The target was an IDEAL domain-containing protein from Bacillales: MYDYVSVYSDQHYSKKIRTEVIEAFFVETLHFERTSRLKFSKMICGELVTAKGISANQNGNYAFDTLDDVKEINLIEIDIPQASTGQMEDEIEEIVYAIAKEFSWIVDLRE

The starting binder was a nanobody, numbered sequentially along its chain: DVQLVESGGGLVQPGGSLRLSCAYSGSTSGIRQVDWYRQAPGKERELVAGIFTGASTGADSTNYADSVKGRFTISRDSAKNTVYLQMNSLKPEDTAVYYCNALSLRRTGGGSYWGQGTQVTVSS

This is the structural model for those sequences.
Amino acid sequence: MYDYVSVYSDQHYSKKIRTEVIEAFFVETLHFERTSRLKFSKMICGELVTAKGISANQNGNYAFDTLDDVKEINLIEIDIPQASTGQMEDEIEEIVYAIAKEFSWIVDLRE
Amino acid sequence: DVQLVESGGGLVQPGGSLRLSCAYSGSTSGIRQVDWYRQAPGKERELVAGIFTGASTGADSTNYADSVKGRFTISRDSAKNTVYLQMNSLKPEDTAVYYCNALSLRRTGGGSYWGQGTQVTVSS
């Protein structure tokens, strides 16, 4: 069962986008609320959907750390609510592929 | 379950053209994103082009790797559950096995599905 969706720069996580660019895109284009640096939320179909921006290493790994000093990212994770509906799934797909199109990034599913 | 079958690969001279097809079948109702990837010998698999069909409008949105932009065109015939990759002005560096990939976020029938690939060889 899918717990979240990942959108990342490339197979080797080699390209990064500045934090301010990502935050502006989420707030101004995707209409998320920025809850803290690189953390976002939005009510979709009555459920809270959350997303975070991450600086991952070349293998896609990262420590569970504060995001306060992260200047650039190569990975976005969007949490999928357990009680998702078909309408919510449609809206999440629109968001995910908007990110991928904007930055020429790759979409993957993780549990 | 979703099955994908690629076809249309072959041997072609530089500057030539090929059209690849990716037919998908099975539980296809949630399949809105279909991508083409390629893998050259000794190299890692890379994204070539993608097509996404929006839920509300049915309109397609496309994206391309910089190396193929202007030469390749991705398109979709939803009635036939088929995605095409028109490859023009082919170069030796386009030589690779081409794979299609379908992605669905749906809980039922969702997942990432791959075809077995079709070989494209560009050589004089």

All structures and binding effects described here, however plausible, were computed rather than measured.

The first mutant changed the binder's leucine 105 to asparagine. Leu105, in the CDR3 loop, lay against the target's Val5, Glu93, Val96 and Leu109, and its backbone hydrogen-bonded to Glu93. Of the two designs, the starting one was the better predicted binder. The mutant could not be placed reliably on the target, probably because a polar amide suited this largely greasy patch poorly.

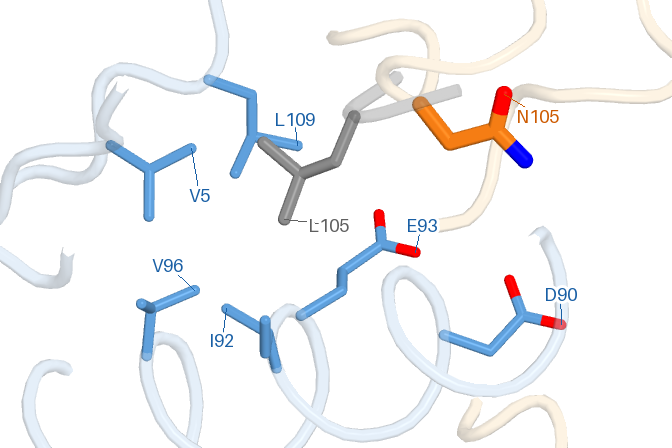
Leucine 105 to asparagine, with the old side chain gray, the new one orange, and target residues including Val5, Glu93, Val96 and Leu109 blue. Dashes in these pictures mark polar contacts in a single prediction; some don't hold up in repeat predictions, and the text doesn't count them.

Next came arginine 107 to tyrosine, also in CDR3. Arg107 touched the target's Met1 and Gln82, hydrogen-bonded to Ser84 and the backbone of Pro81 and Gln82, and bonded through its own backbone to Glu89. Predicted binding went down. No dependable arrangement emerged, and a stiff aromatic side chain may have been unable to reproduce arginine's far-reaching hydrogen bonds.

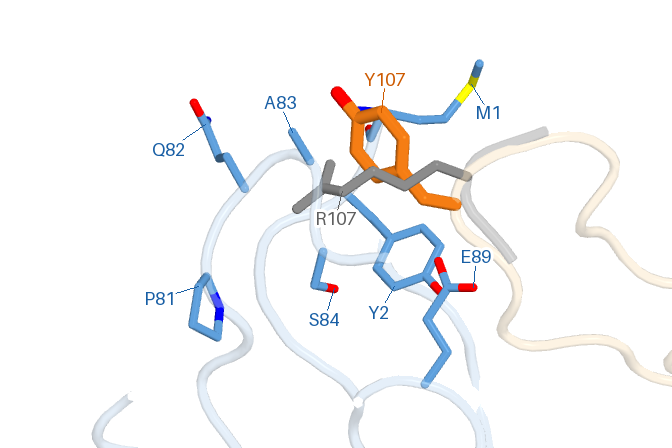
Arginine 107 to tyrosine, near the target's Met1, Pro81, Gln82, Ser84 and Glu89.

Glycine 54 to aspartate, in CDR2, was paired with serine 104 to tyrosine, in CDR3. Gly54 only grazed the target's Glu94, as Ser104 did Glu93 and Leu109. When both mutations were introduced, modelled binding declined. The binder's position became uncertain. A new negative charge near Glu94 or crowding by the tyrosine could have been responsible.

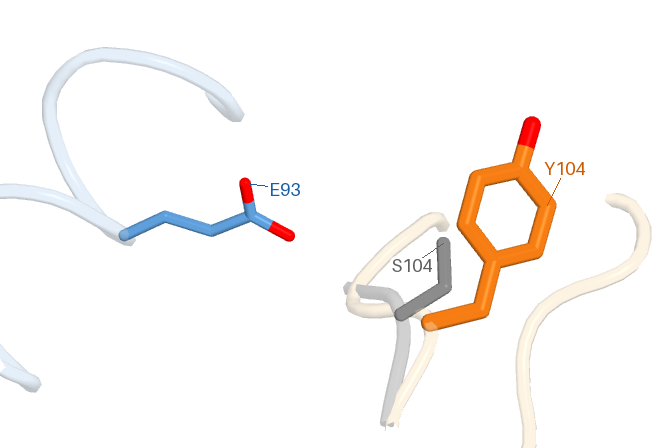
Serine 104 to tyrosine, beside the target's Glu93.

Another mutant combined arginine 32 to histidine, phenylalanine 52 to methionine and leucine 105 to tyrosine. Arg32, in CDR1, formed salt bridges with the target's Asp90 and Glu93; Phe52, in CDR2, rested on Glu94 and Tyr97; Leu105 occupied the greasy patch. The mutant behaved as a compromised binder in the prediction. It had no well-defined placement, and the loss could not be assigned to any one mutation.

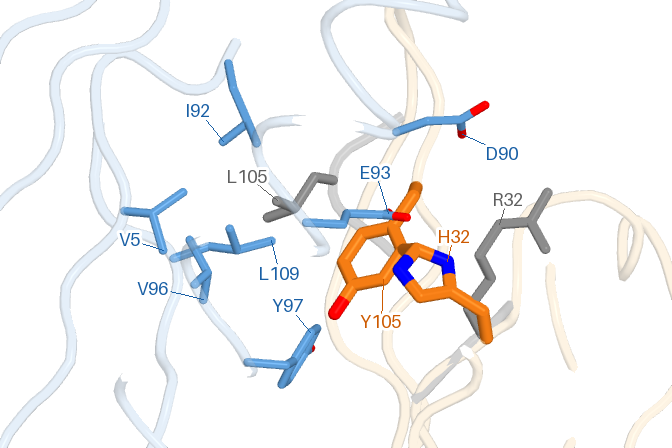
Leucine 105 to tyrosine and arginine 32 to histidine, overlaid on the earlier design's pose, with the target's Val5, Asp90, Glu93 and Val96.

Leucine 105 to phenylalanine was tried with serine 112 to leucine. Leu105 nestled by the target's Val5 and Val96, while Ser112, further along CDR3, brushed Tyr2 and Leu109. Predicted affinity was diminished relative to the starting design. No trustworthy complex was obtained. Phenylalanine is hydrophobic too, so shape may have mattered at position 105, although the second mutation clouded that inference.

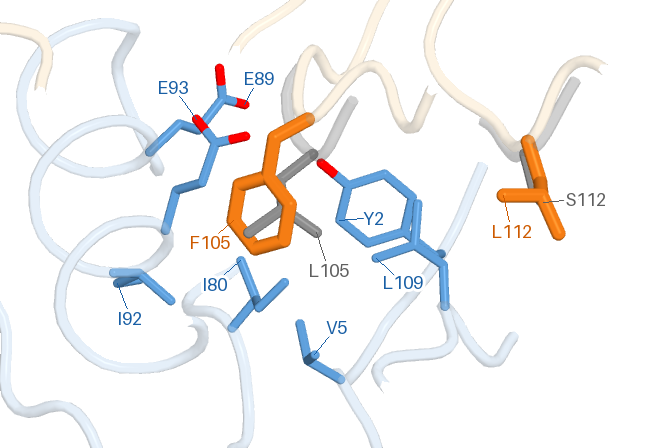
Leucine 105 to phenylalanine and serine 112 to leucine, among the target's Tyr2, Val5, Ile92 and Leu109.

Leucine 105 to histidine came with arginine 106 to lysine. Beside the leucine's hydrophobic contacts, Arg106 formed salt bridges with the target's Glu89 and Asp90 and hydrogen-bonded to the backbone of Gly86. Between this mutant and the starting design, the prediction favored the starting design. The new contacts could not be read reliably. Histidine may have been too polar, and lysine, though positive, lacks arginine's broad hydrogen-bonding head.

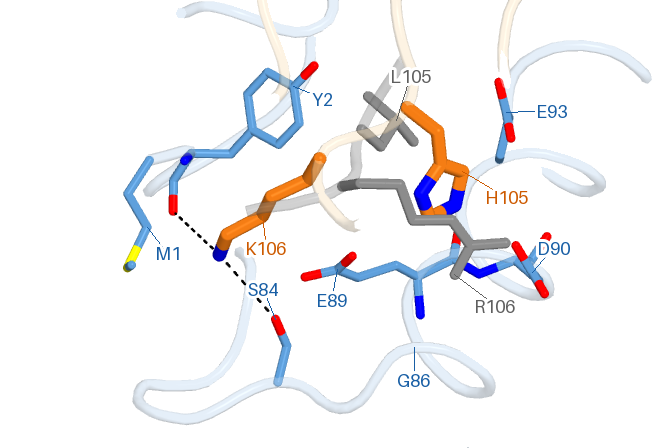
Leucine 105 to histidine and arginine 106 to lysine, with the target's Gly86, Glu89, Asp90 and Glu93.

The next pair was glutamine 33 to valine, in CDR1, and alanine 55 to glutamate, in CDR2. Gln33 leaned on the target's Tyr97, while Ala55 touched Asp90 and bonded through its backbone to Glu94. Computed binding fell. The mutant found no convincing seat, plausibly because glutamate faced an acidic stretch of helix, though the valine could also have contributed.

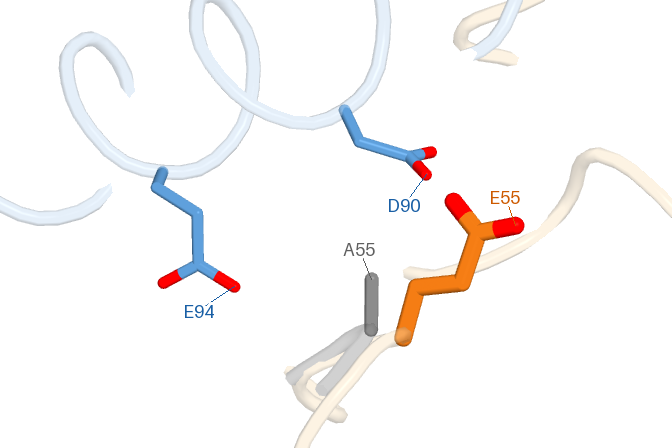
Alanine 55 to glutamate, overlaid on the earlier design's pose, with the target's Asp90 and Glu94.

Arginine 107 to serine shortened the side chain that reached the target's loop at Pro81, Gln82 and Ser84. With this mutation in the starting design, predicted binding declined. The binding geometry was left unresolved, and serine was presumably too short to span the gap to that loop.

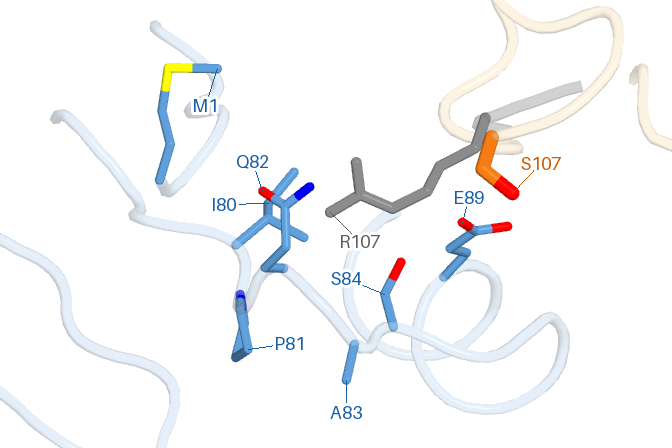
Arginine 107 to serine, near the target's Pro81, Gln82, Ser84 and Glu89.

Glycine 110 to isoleucine altered a CDR3 residue that only skimmed the target's Tyr2. The mutant behaved as an improved binder in the prediction and became the best design so far. Ile110 packed against the target's Tyr2 and Leu109, probably burying nonpolar surface that glycine had left uncovered. The binder's Arg106 also gained a salt bridge to Glu93, while Leu105 lost its backbone bond to that residue and Arg107 its contact with Met1.

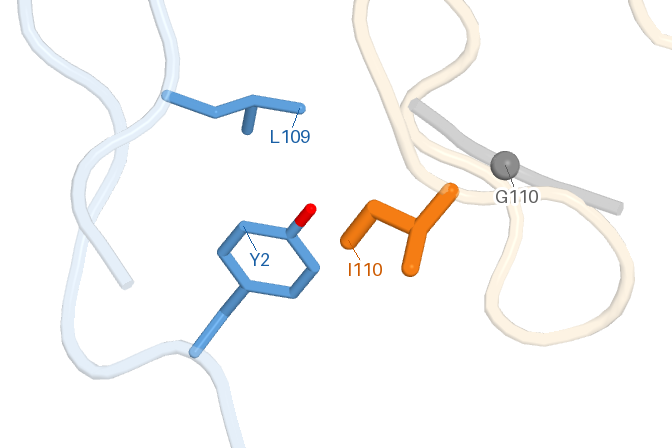
Glycine 110 to isoleucine, with the target's Tyr2 and Leu109.

With Ile110 carried forward, the next mutant added alanine 55 to serine, leucine 103 to alanine and arginine 106 to glycine. Ala55 met the target's Asp90 and Glu94, Leu103 in CDR3 covered Val107 and Leu109, and Arg106 paired with Glu89, Asp90 and Glu93. Expected affinity was diminished versus the best design so far. The binder shifted, and although Ser55 gained hydrogen bonds to the target's Asp90 and Glu93, Ala103 kept only Leu109 and Gly106 made no salt bridges. Lost packing and charge pairing likely outweighed the gains.

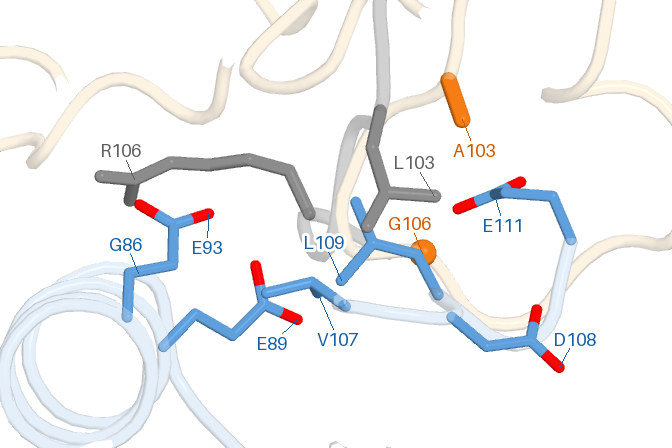
Arginine 106 to glycine and leucine 103 to alanine, with the target's Glu89, Glu93, Val107 and Leu109.

Arginine 32 to methionine replaced the CDR1 partner of the target's Asp90 and Glu93. Of the mutant and the best design so far, neither was clearly the better predicted binder, and the mutation was not kept. Met32 lost the salt bridges but still lay against Glu93, and the binder's Gln33 left Tyr97 to hydrogen-bond with the backbone of the target's Val107. This bond and new framework contacts with the target's Gln11 and Ile106 may have offset the loss.

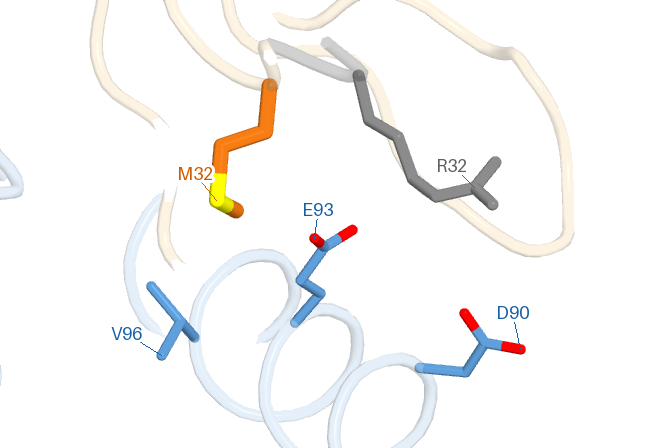
Arginine 32 to methionine, beside the target's Asp90, Glu93 and Val96.

Glutamine 33 to leucine, serine 104 to threonine and arginine 107 to serine were made together. Gln33 rested on the target's Tyr97, Ser104 grazed Leu109, and Arg107 hydrogen-bonded to Ser84 and the backbone of Pro81. Predicted binding went down. Leu33 touched both Tyr97 and Val107 of the target and Thr104 stayed peripheral, but Ser107 kept only its backbone bond to Glu89. Nearby, the binder's Leu105 lost contact with Val96 and Arg106 lost its salt bridge to Glu93, suggesting a looser grip by CDR3.

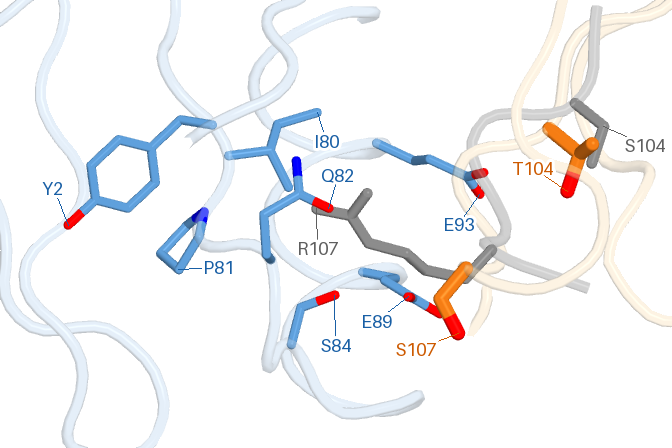
Arginine 107 to serine and serine 104 to threonine, near the target's Pro81, Ser84, Glu89 and Glu93.

Arginine 32 to methionine was then combined with glycine 30 to serine. Gly30, also in CDR1, scarcely reached the target's Glu93, with which Arg32 formed a salt bridge. When the pair was introduced into the best design so far, modelled binding declined sharply. No reliable complex was available to explain why. Since Met32 alone had been neutral, the serine was implicated in this setting, perhaps through an effect on loop shape that depended on the surrounding residues.

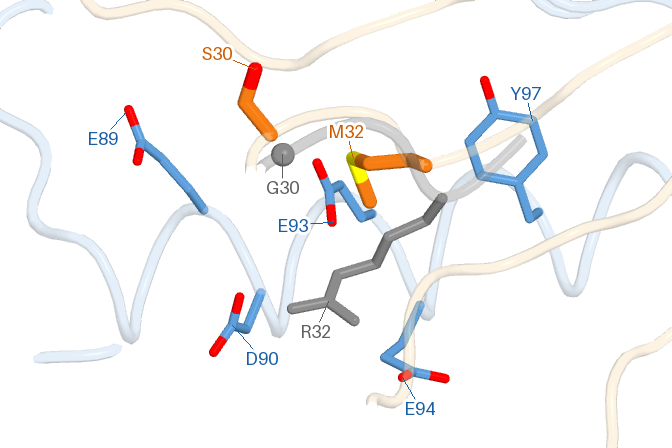
Arginine 32 to methionine and glycine 30 to serine, overlaid on the earlier design's pose, with the target's Asp90, Glu93, Glu94 and Tyr97.

Phenylalanine 52 to histidine accompanied arginine 106 to tyrosine and arginine 107 to asparagine. Phe52 lay on the target's Glu94 and Tyr97, Arg106 paired with Glu89, Asp90 and Glu93, and Arg107 reached Pro81 and Ser84. The mutant was predicted to be a severely compromised binder. Its placement was uncertain. Removing two positive charges beside an acidic helix was a likely cause, though the histidine's share could not be separated.

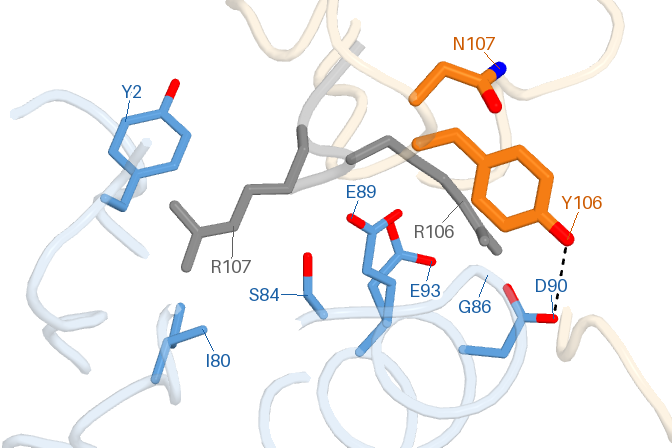
Arginine 106 to tyrosine and arginine 107 to asparagine, with the target's Ser84, Glu89, Asp90 and Glu93.

Arginine 32 to methionine was next paired with aspartate 35 to valine, both in CDR1. Arg32 bridged to the target's Asp90 and Glu93, whereas Asp35 had no consistent contact with the target. Predicted affinity improved greatly, and this mutant became the best design so far. Met32 now lay against the target's Glu93, Val96 and Tyr97. The binder's Gln33 moved from Tyr97 to Val107, packing against it and hydrogen-bonding to its backbone, and the framework's bond to the target's Gln11 passed from Glu44 to the backbone of Arg45. Because Met32 alone had been neutral, Val35 made the difference in this pairing, yet it too stayed clear of the target. Its effect was presumably indirect, perhaps letting neighboring side chains settle once the charge was gone.

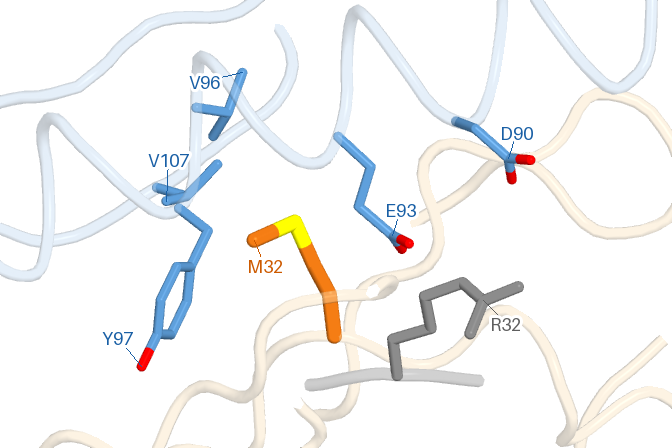
Arginine 32 to methionine, with the target's Asp90, Glu93, Val96, Tyr97 and Val107.

With Met32, Val35 and Ile110 in place, glutamine 33 to leucine was tried alone. Gln33 touched the target's Val107 and hydrogen-bonded to its backbone. Of the two, the best design so far was by a wide margin the better predicted binder. The mutant could not be positioned with any certainty. Leucine is similar in size but its side chain cannot form hydrogen bonds, which suggested that the bond to the target's strand mattered.

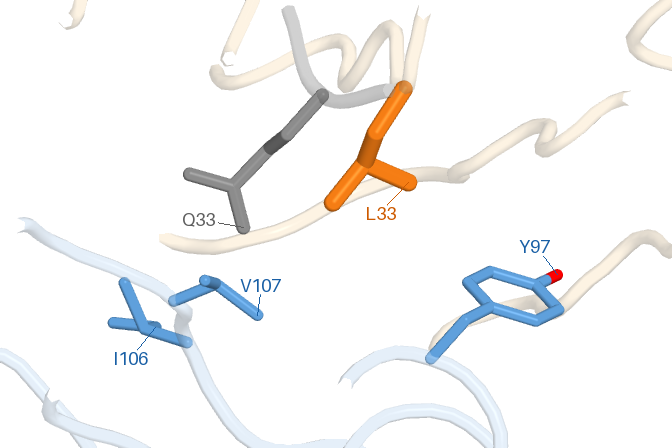
Glutamine 33 to leucine, near the target's Tyr97, Ile106 and Val107.

Another mutant combined glycine 30 to serine, phenylalanine 52 to valine and serine 112 to asparagine. Gly30 skimmed the target's Glu93, Phe52 by now rested on Ala100, and Ser112 brushed Tyr2. Computed binding went up markedly, and all three mutations joined the best design so far. Val52 packed against the target's Tyr97 and Ala100, Ser30 made no lasting contact, and Asn112 only grazed Asp108 and Leu109. The binder's Ala55 and Ser56 lost their backbone bonds to Glu94, but in its framework Leu47 gained packing on the target's Gln11, and Ser61 and Asn63 bonded to the backbone of Ala100 and Ser9, respectively. The smaller valine may have let the framework approach more closely, although no mutation was isolated. Serine 30, unfavorable earlier, was evidently tolerated in this setting.

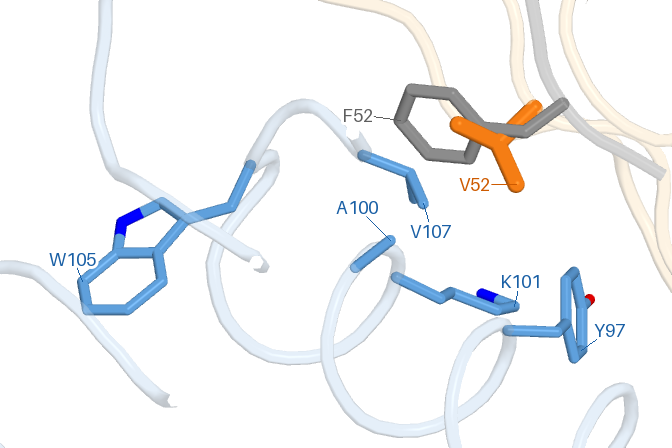
Phenylalanine 52 to valine, with the target's Tyr97, Ala100, Lys101, Trp105 and Val107.

Threonine 53 to glutamine, in CDR2, came with arginine 106 to methionine and arginine 107 to leucine. Thr53 hardly met the target's Tyr97, Arg106 paired with Glu89, Asp90 and Glu93, and Arg107 lay on Ile80 and bonded to the backbone of Pro81 and Gln82. With these mutations, predicted binding declined steeply. Gln53 remained marginal, Met106 merely rested on the target's Glu93, and Leu107 contacted only Glu89, while the binder's Leu105 lost touch with Ile92. The nonpolar replacements probably could not make up for the arginines' salt bridges and hydrogen bonds.

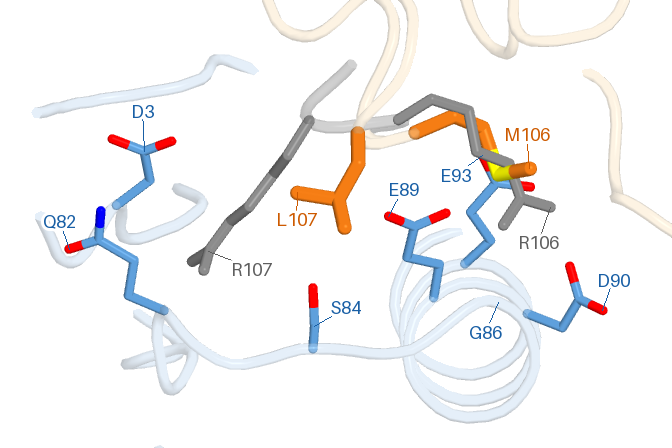
Arginine 107 to leucine and arginine 106 to methionine, with the target's Gln82, Gly86, Glu89, Asp90 and Glu93.

The best design overall, predicted to bind far better than the start, carried Ser30, Met32, Val35, Val52, Ile110 and Asn112: DVQLVESGGGLVQPGGSLRLSCAYSGSTSSIMQVVWYRQAPGKERELVAGIVTGASTGADSTNYADSVKGRFTISRDSAKNTVYLQMNSLKPEDTAVYYCNALSLRRTGIGNYWGQGTQVTVSS

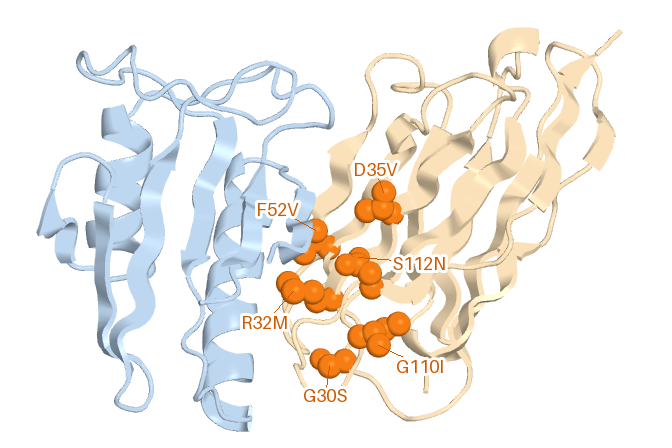
The whole final complex, with the target pale blue, the binder pale orange and the side chains that differ from the start as orange spheres.

Against this target, the predictions favored a CDR3 that combined aliphatic packing with positive charge. The binder's Leu103 covered the target's strand from Val107 to Leu109, and Leu105 filled the patch formed by Val5, Ile92 and Val96. Arg106 paired with the target's acidic Glu89, Asp90 and Glu93, while Arg107 reached the loop backbone at Pro81 and Gln82. Isoleucine was preferred to glycine at binder position 110, although its packing was no longer prominent in the final complex.

Elsewhere on the binder, the predictions favored methionine at 32 against the target's helix when valine replaced aspartate at 35, and a glutamine at 33 able to hydrogen-bond to the backbone of the target's Val107. A compact valine at 52, against the target's Tyr97 and Ala100, was favored in the company of Ser30 and Asn112. Every mutant that replaced Gln33, Leu103, Leu105, Arg106 or Arg107 fared worse, as did those placing an acid at 54 or 55 beside the acidic helix, though many carried other mutations too. The clearest things to avoid, on these predictions, were a polar side chain at 105, the loss of arginine at 107 and a nonpolar side chain at 33.